# Fitting a nanobody to a BppU N-terminal domain

How does a binder grip a surface where polar side chains, hydrophobic groups and exposed backbone lie side by side? It has to cover the greasy parts while replacing the hydrogen bonds that polar groups give up when water is displaced. That is the problem posed by a patch of strands and loops on our target, a BppU N-terminal domain-containing protein from Pseudomonadota.

Target sequence: MAVTVKSAENFSIDQGADFSRTLTVTTDGTTAYDISGLTLQAQMRKSYASTAATTFTCTIVSGTAGTYKLELTDVVTAALDGDTRYVYDVELILADSTIEKVHHGIITVNAEATKI

Starting nanobody: QVQLVESGGGLVQPGGSLRLSCAASGFTGTILAMGWYRQAPGKQRELVARFFSDGSTYYADSVKGRFTISGDNAKNTVYLQMNSLKPEDTAVYYCNAIIQSSGPGGRAQPYWGQGTQVTVSS

Co-folded model of the target and the binder:
Amino acid sequence: MAVTVKSAENFSIDQGADFSRTLTVTTDGTTAYDISGLTLQAQMRKSYASTAATTFTCTIVSGTAGTYKLELTDVVTAALDGDTRYVYDVELILADSTIEKVHHGIITVNAEATKI
Amino acid sequence: QVQLVESGGGLVQPGGSLRLSCAASGFTGTILAMGWYRQAPGKQRELVARFFSDGSTYYADSVKGRFTISGDNAKNTVYLQMNSLKPEDTAVYYCNAIIQSSGPGGRAQPYWGQGTQVTVSS
Repeated sequence: MAVTVKSAENFSIDQGADFSRTLTVTTDGTTAYDISGLTLQAQMRKSYASTAATTFTCTIVSGTAGTYKLELTDVVTAALDGDTRYVYDVELILADSTIEKVHHGIITVNAEATKI
Repeated sequence: QVQLVESGGGLVQPGGSLRLSCAASGFTGTILAMGWYRQAPGKQRELVARFFSDGSTYYADSVKGRFTISGDNAKNTVYLQMNSLKPEDTAVYYCNAIIQSSGPGGRAQPYWGQGTQVTVSS
């Protein structure tokens, strides 16, 4: 029986720019789930079956508020394929070691004109 | 495969100290975090302390100021110094590691030790 709710969140990433978004883990869409001391992991891929993945840095912002950040550096976003849609999900490893999917969605990468 | 070996448990009087250690082996990936959970009879397993690969730490409120977690990344080992022990700290203490498998798209997974008994009794 899951203790969190999986939420859909779609983002855009500008190729070559730093990316950061704050998300909230909830039990029911509104009630925050305490994630203090827990571990999150997240990847994006061109398809769920793809073996090539880009890994997000996940950082807890406020554990008691259930808030965390997904981040990629500009170097990482510059290496993504522009004008391309990716899928992503975020996993939370619970205190009893079970894994729950807490967020998922579509990421659209916007191509850059400036290539430095 | 992955093995987590705990040591340092035992019987101690209230107010005493114990130092637990846990060494991870049998993997080729990267340890993202190691920590300690405990489970007392009739209770659910709870996270006690966690040491992250970046050196940051987490402590449960019930142990803050009494327990100190530290790590040696070169030896894949974590230590828990438990001071000012109380009867309420009596539990089996389990080492836990979050290990990301090597290779592109590697996934982090939790692994567990067999546990070591800590008993605080007058």

The structures here are computed, so every effect on binding is a prediction rather than a measurement. Numbering runs sequentially along each chain and follows no antibody scheme. Each variant is compared with its parent, the best design so far.

## 1. What does A108L do in CDR3?

The starting nanobody has no reliable placement on the target, so the contacts of its A108 are unknown. With leucine there, it is predicted to bind more weakly. The placement remains uncertain, leaving no structural explanation, and alanine stays.

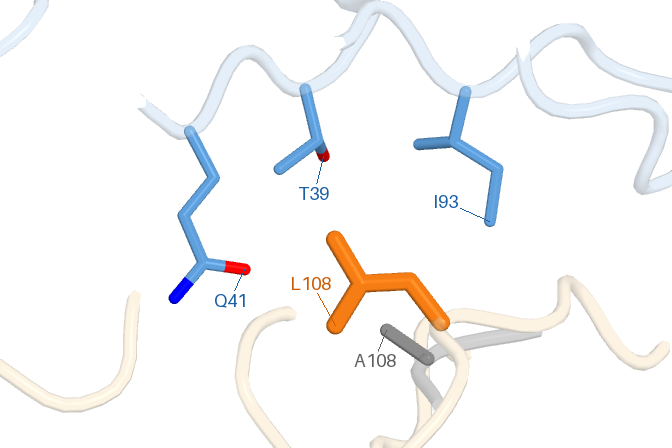
A108L near target T39, Q41 and I93, with the old binder overlaid on the new pose, the old side chain gray, the new one orange and target residues blue. The close-ups each come from a single predicted structure, whose polar contacts are dashed; the text counts only contacts that most of the models share.

## 2. How does P104T affect the same loop?

Threonine replaces a conformationally restricted proline whose partners are also unknown. Predicted binding is about the same. T104 makes no consistent contact with the target, which may explain the indifference, and the parent is retained.

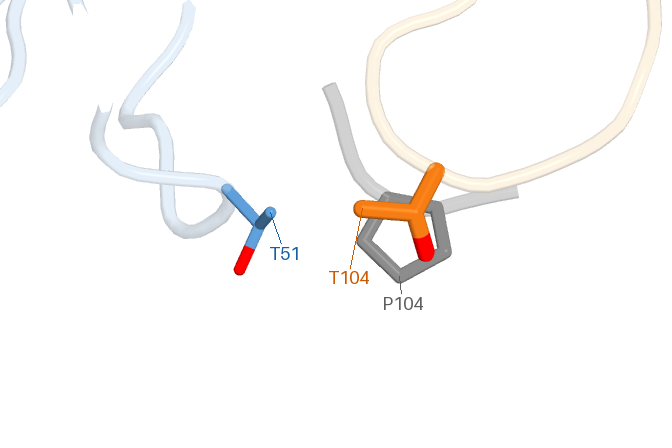
P104T shown with target T51.

## 3. What happens with P110Y?

Another CDR3 proline without assignable contacts becomes a large aromatic residue. This is predicted to destabilize the complex. Neither design docks clearly enough to show why, and P110 stays.

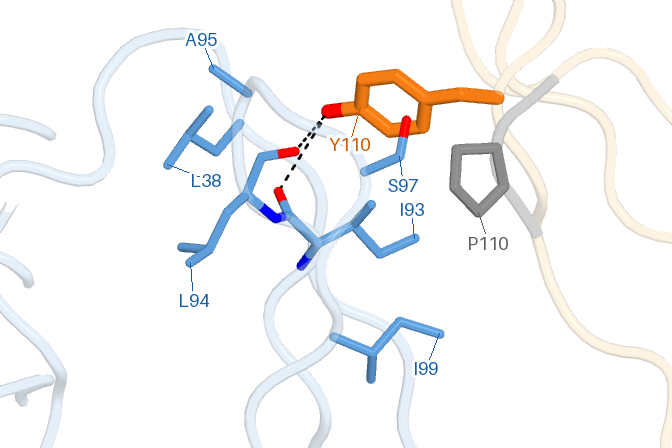
P110Y shown with target L38, I93, L94, A95, S97 and I99.

## 4. What comes of P104T + R107T?

This variant repeats P104T and removes a positive charge from CDR3, again with no known contacts to go on. It is predicted to bind more weakly and is dropped. Its placement is unresolved, but since P104T alone is neutral, suspicion falls on the loss of arginine.

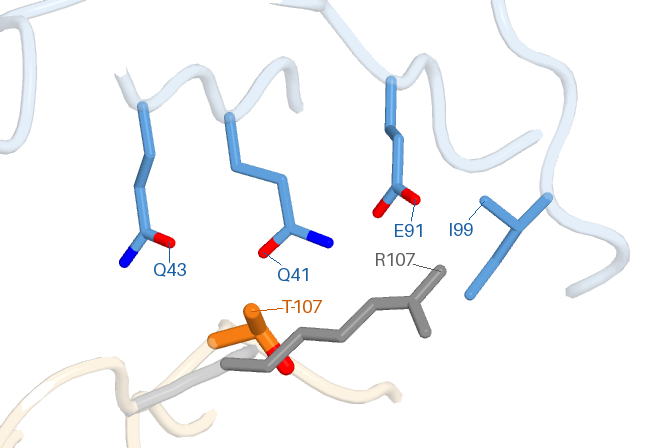
R107T shown with target Q41, Q43, E91 and I99.

## 5. How does A33S + Q100R fare?

A hydroxyl enters CDR1 and a positive charge enters CDR3, at positions whose contacts are so far undefined. The pair is predicted to stabilize the complex, and this variant becomes the parent.

Binder S33 hydrogen bonds to target T39, while binder R100 only grazes target Q43 and T55. The hydrogen bond is a plausible contributor, though neither mutation is tested alone.

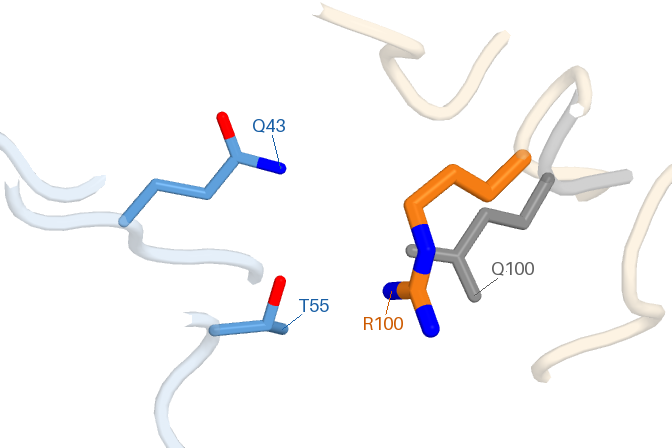
Q100R shown with target Q43 and T55.

## 6. What does F52Y change in CDR2?

Binder F52 rests against target G37, and tyrosine adds just a hydroxyl to its ring. The variant is predicted to bind much more tightly and takes over as parent.

Y52 packs against target G37 and L38 and hydrogen bonds to the backbone of both. Tyrosine probably suits this loop because it keeps the aromatic contact while satisfying exposed peptide groups.

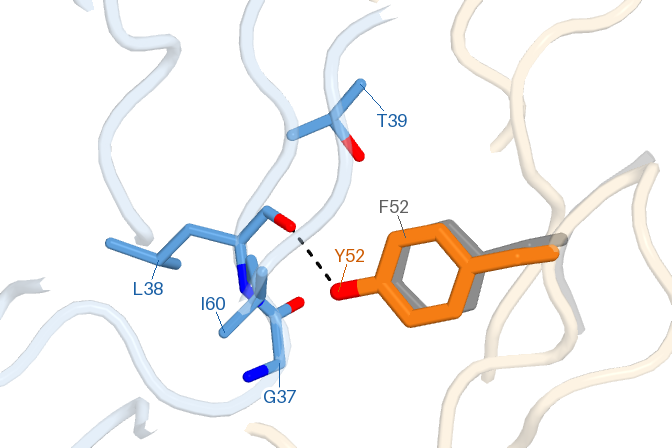
F52Y shown with target G37, L38, T39 and I60.

## 7. Where does Y52R + G106Y lead?

Binder Y52 holds target G37 and L38, while the backbone of G106 in CDR3 hydrogen bonds to target Q43. Replacing both is predicted to destabilize the complex greatly, so the parent stands.

R52 merely brushes target S36, G37, L38 and I60, and Y106 scarcely reaches target Q43. Both positions lose their hydrogen bonds, and either could account for the damage.

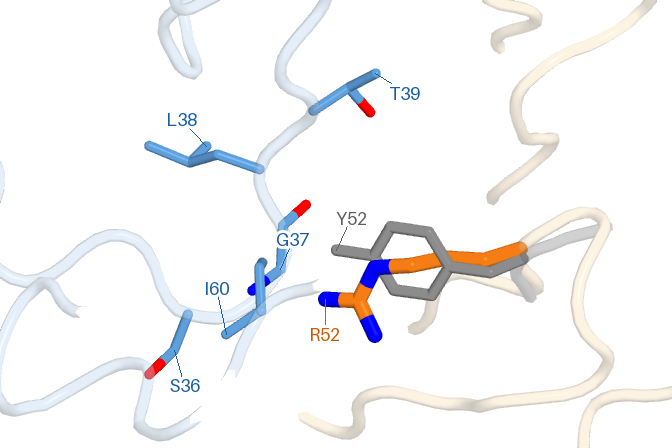
Y52R shown with target S36, G37, L38, T39 and I60.

## 8. How does CDR2 respond to D54L + Y58S?

Binder D54 makes only glancing contact with target T59, and binder Y58 lies against target S36 and G37. This variant is predicted to bind far more weakly and is set aside.

L54 just skims target T57 and T59, while S58 hydrogen bonds to the target G37 backbone. That bond may be a poor trade for the ring's packing, although the leucine could share the blame.

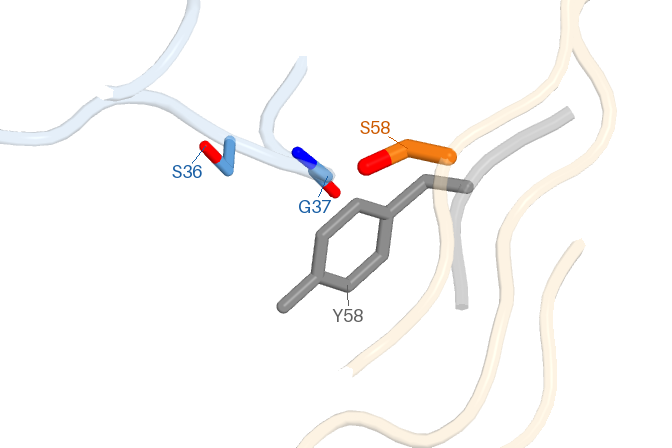
Y58S shown with target S36 and G37.

## 9. What is the effect of L32R + Y58V?

L32 in CDR1 sits against target T39, and binder Y58 covers target S36 and G37. Together the mutations are predicted to destabilize the complex severely, and neither is kept. The nanobody no longer has a reliable placement. Disturbing two packing contacts at once is a likely cause, but their effects cannot be separated.

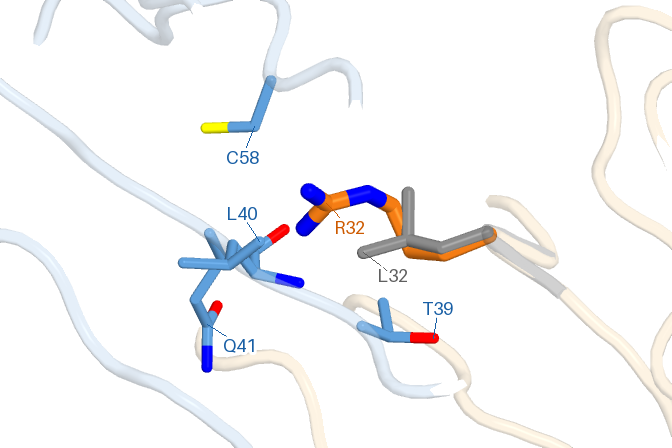
L32R overlaid on the parent's pose, with target T39, L40, Q41 and C58.

## 10. What about L32Y?

Here the binder leucine touching target T39 becomes aromatic. The nanobody is predicted to bind more weakly, so leucine stays. Y32 still packs against T39, and the contacts alone do not explain the loss. Leucine's size and shape may simply fit better.

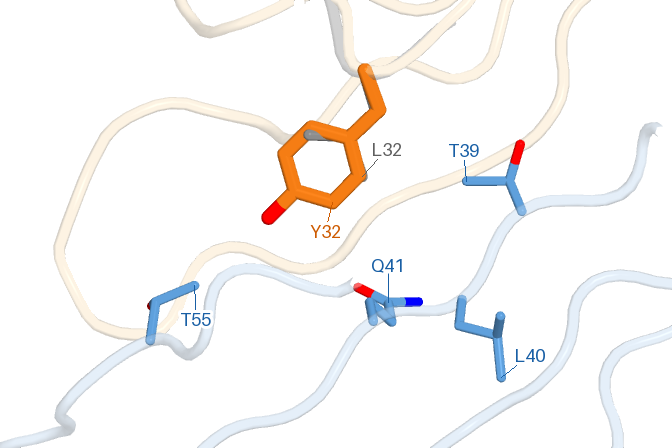
L32Y shown with target T39, L40, Q41 and T55.

## 11. What follows from D54Y + P104T?

In the current parent, D54 grazes target T59 and P104 leans on target T51. The double mutant is predicted to bind more tightly, and both mutations carry forward.

Y54 packs against target T59 and hydrogen bonds to the backbone of target I60, which binder Y52 now contacts too. T104 has no lasting partner. The contacts suggest that tyrosine supplies the gain by reaching the strand, as does P104T's earlier neutrality, but D54Y is never isolated.

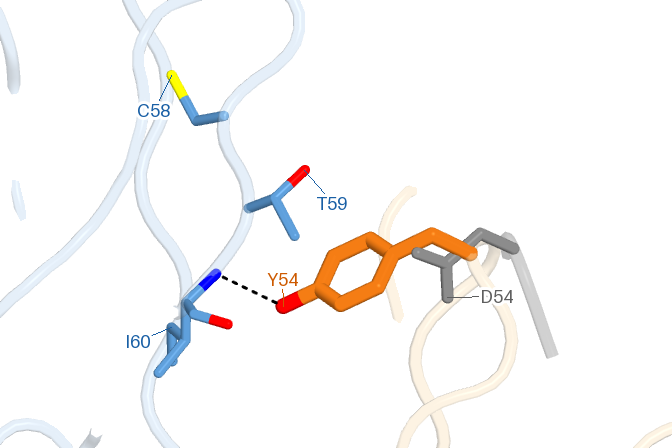
D54Y shown with target C58, T59 and I60.

## 12. What does Y58T do on its own?

The binder ring lying over target S36 and G37 gives way to a small, branched side chain. The change is predicted to destabilize the complex and is discarded.

T58 touches target G37 but not S36. Binder R50 gains packing against G37 while binder L47 loses it, and the hydrogen bond from binder G106 to target Q43 disappears. The broad ring probably covers this loop better, consistent with the variants carrying serine or valine here.

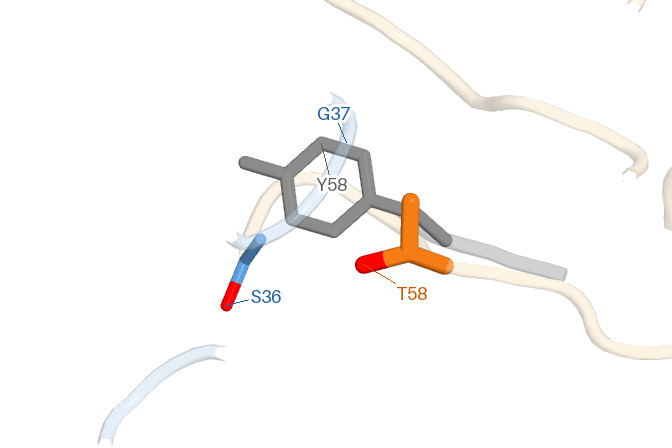
Y58T shown with target S36 and G37.

## 13. How does T30S play out in CDR1?

This mutation trims a methyl group from T30, which has no persistent target contact. Predicted binding is essentially unchanged, and the parent remains. S30 also finds no steady partner, so the methyl group likely matters little to the interface.

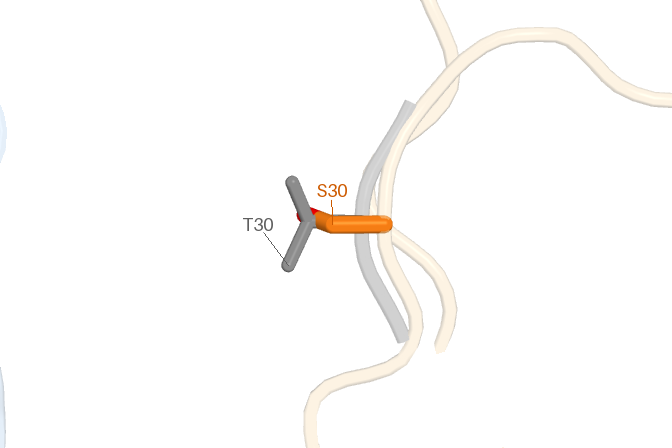
T30S, with no target residue near enough to draw.

## 14. What happens with T30S + S102A?

T30S is now paired with removal of a CDR3 hydroxyl, and neither original residue engages the target consistently. The complex is predicted to be about as stable as before, and the mutations are not adopted.

Neither new residue makes steady contact. The hydrogen bond from binder G106 to target Q43 is lost, which suggests that this bond is dispensable.

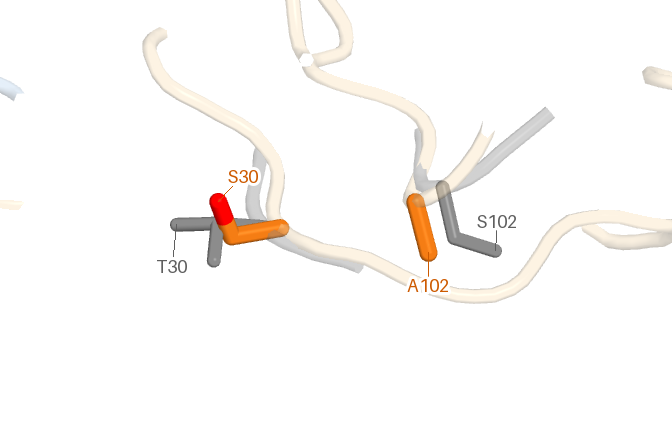
T30S + S102A, with no target residue near enough to draw.

## 15. How does CDR3 respond to R107N + A108E?

Binder R107 forms a salt bridge with target E91, though it also lies near the positive charge of target K101. The backbone of binder A108 hydrogen bonds to target Q41. With both replaced, the nanobody is predicted to bind far more weakly, and the parent is kept.

No dependable placement remains. Removing a positive charge and adding a negative one near E91 could turn attraction into repulsion, though each mutation's share is unknown.

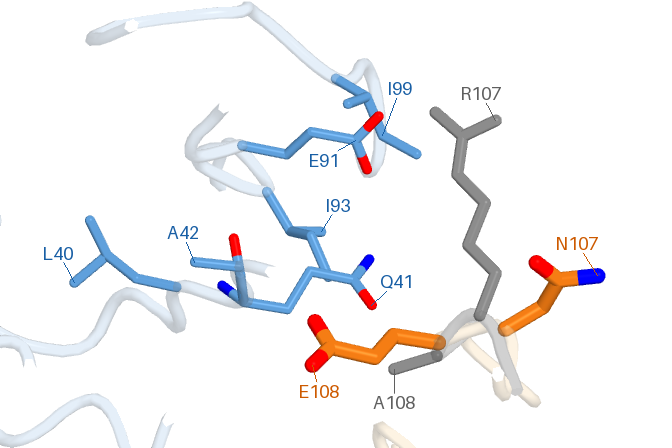
R107N + A108E overlaid on the parent's pose, with target L40, Q41, A42, E91, I93 and I99.

## 16. What does Y52D do in CDR2?

Binder Y52 packs against target G37, L38 and I60 and hydrogen bonds to the backbone of the first two. Aspartate is predicted to destabilize the complex greatly, so tyrosine stays. The variant has no clear docking position. A short, charged side chain probably can neither fill the ring's space nor reach the same backbone groups.

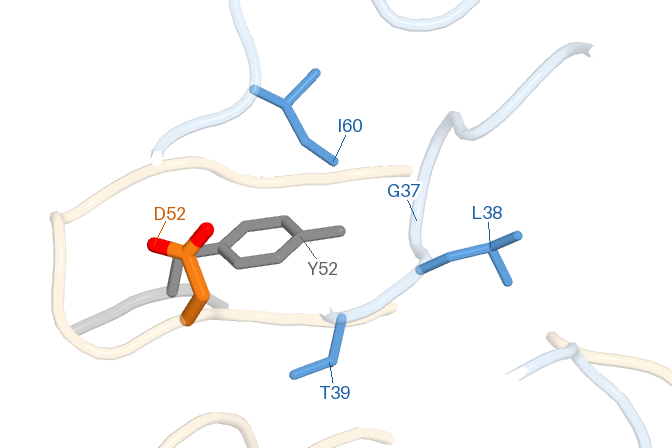
Y52D shown with target G37, L38, T39 and I60.

## What does this target want from a binder?

The best design carries A33S + F52Y + D54Y + Q100R + P104T. It is predicted to bind far more tightly than the starting nanobody, and its interface is modeled with confidence.

Final nanobody: QVQLVESGGGLVQPGGSLRLSCAASGFTGTILSMGWYRQAPGKQRELVARFYSYGSTYYADSVKGRFTISGDNAKNTVYLQMNSLKPEDTAVYYCNAIIRSSGTGGRAQPYWGQGTQVTVSS

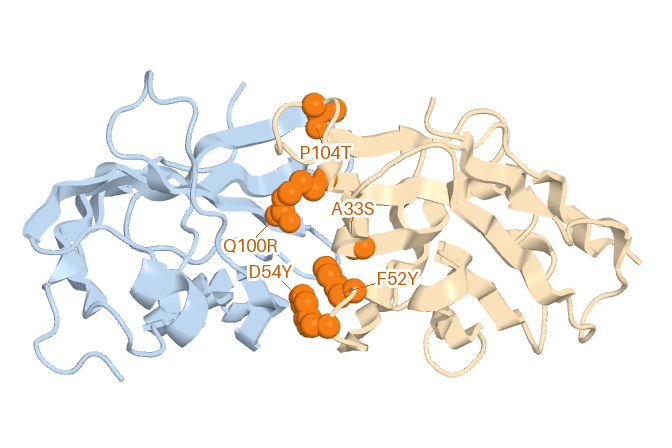
The final complex, with the target pale blue, the binder pale orange and side chains that differ from the start as orange spheres.

Above all, the predictions favor CDR2 tyrosines against the target's S36 to L38 loop and the nearby strand bearing T59 and I60. The clearest case is binder Y52, whose ring packs while its hydroxyl offers hydrogen bonds to backbone. Binder Y54 appears to do similar work on the strand, and Y58 covers the loop. Binder L47 and R50 complete the grip on target G37 through packing and a hydrogen bond, respectively.

Around target T39, the favored design uses aliphatic side chains at binder L32 and I98 and a small hydroxyl at S33. In CDR3, it keeps positive R107 facing target E91 and small A108 with its backbone bonded to target Q41. Binder Y37 packs against target A95, and binder P110 and W112 meet target S97. Several of these supporting positions are never mutated, so their roles rest on the model alone.

The predictions argue against charged residues at binder position 52, small ones at 58, tyrosine at 32, and a shift toward negative charge at 107 and 108. Bulkier residues at 108 and 110 are also disfavored, at least in the starting nanobody. Small changes at 30 and 102 make little predicted difference, as expected for side chains without a steady partner on the target.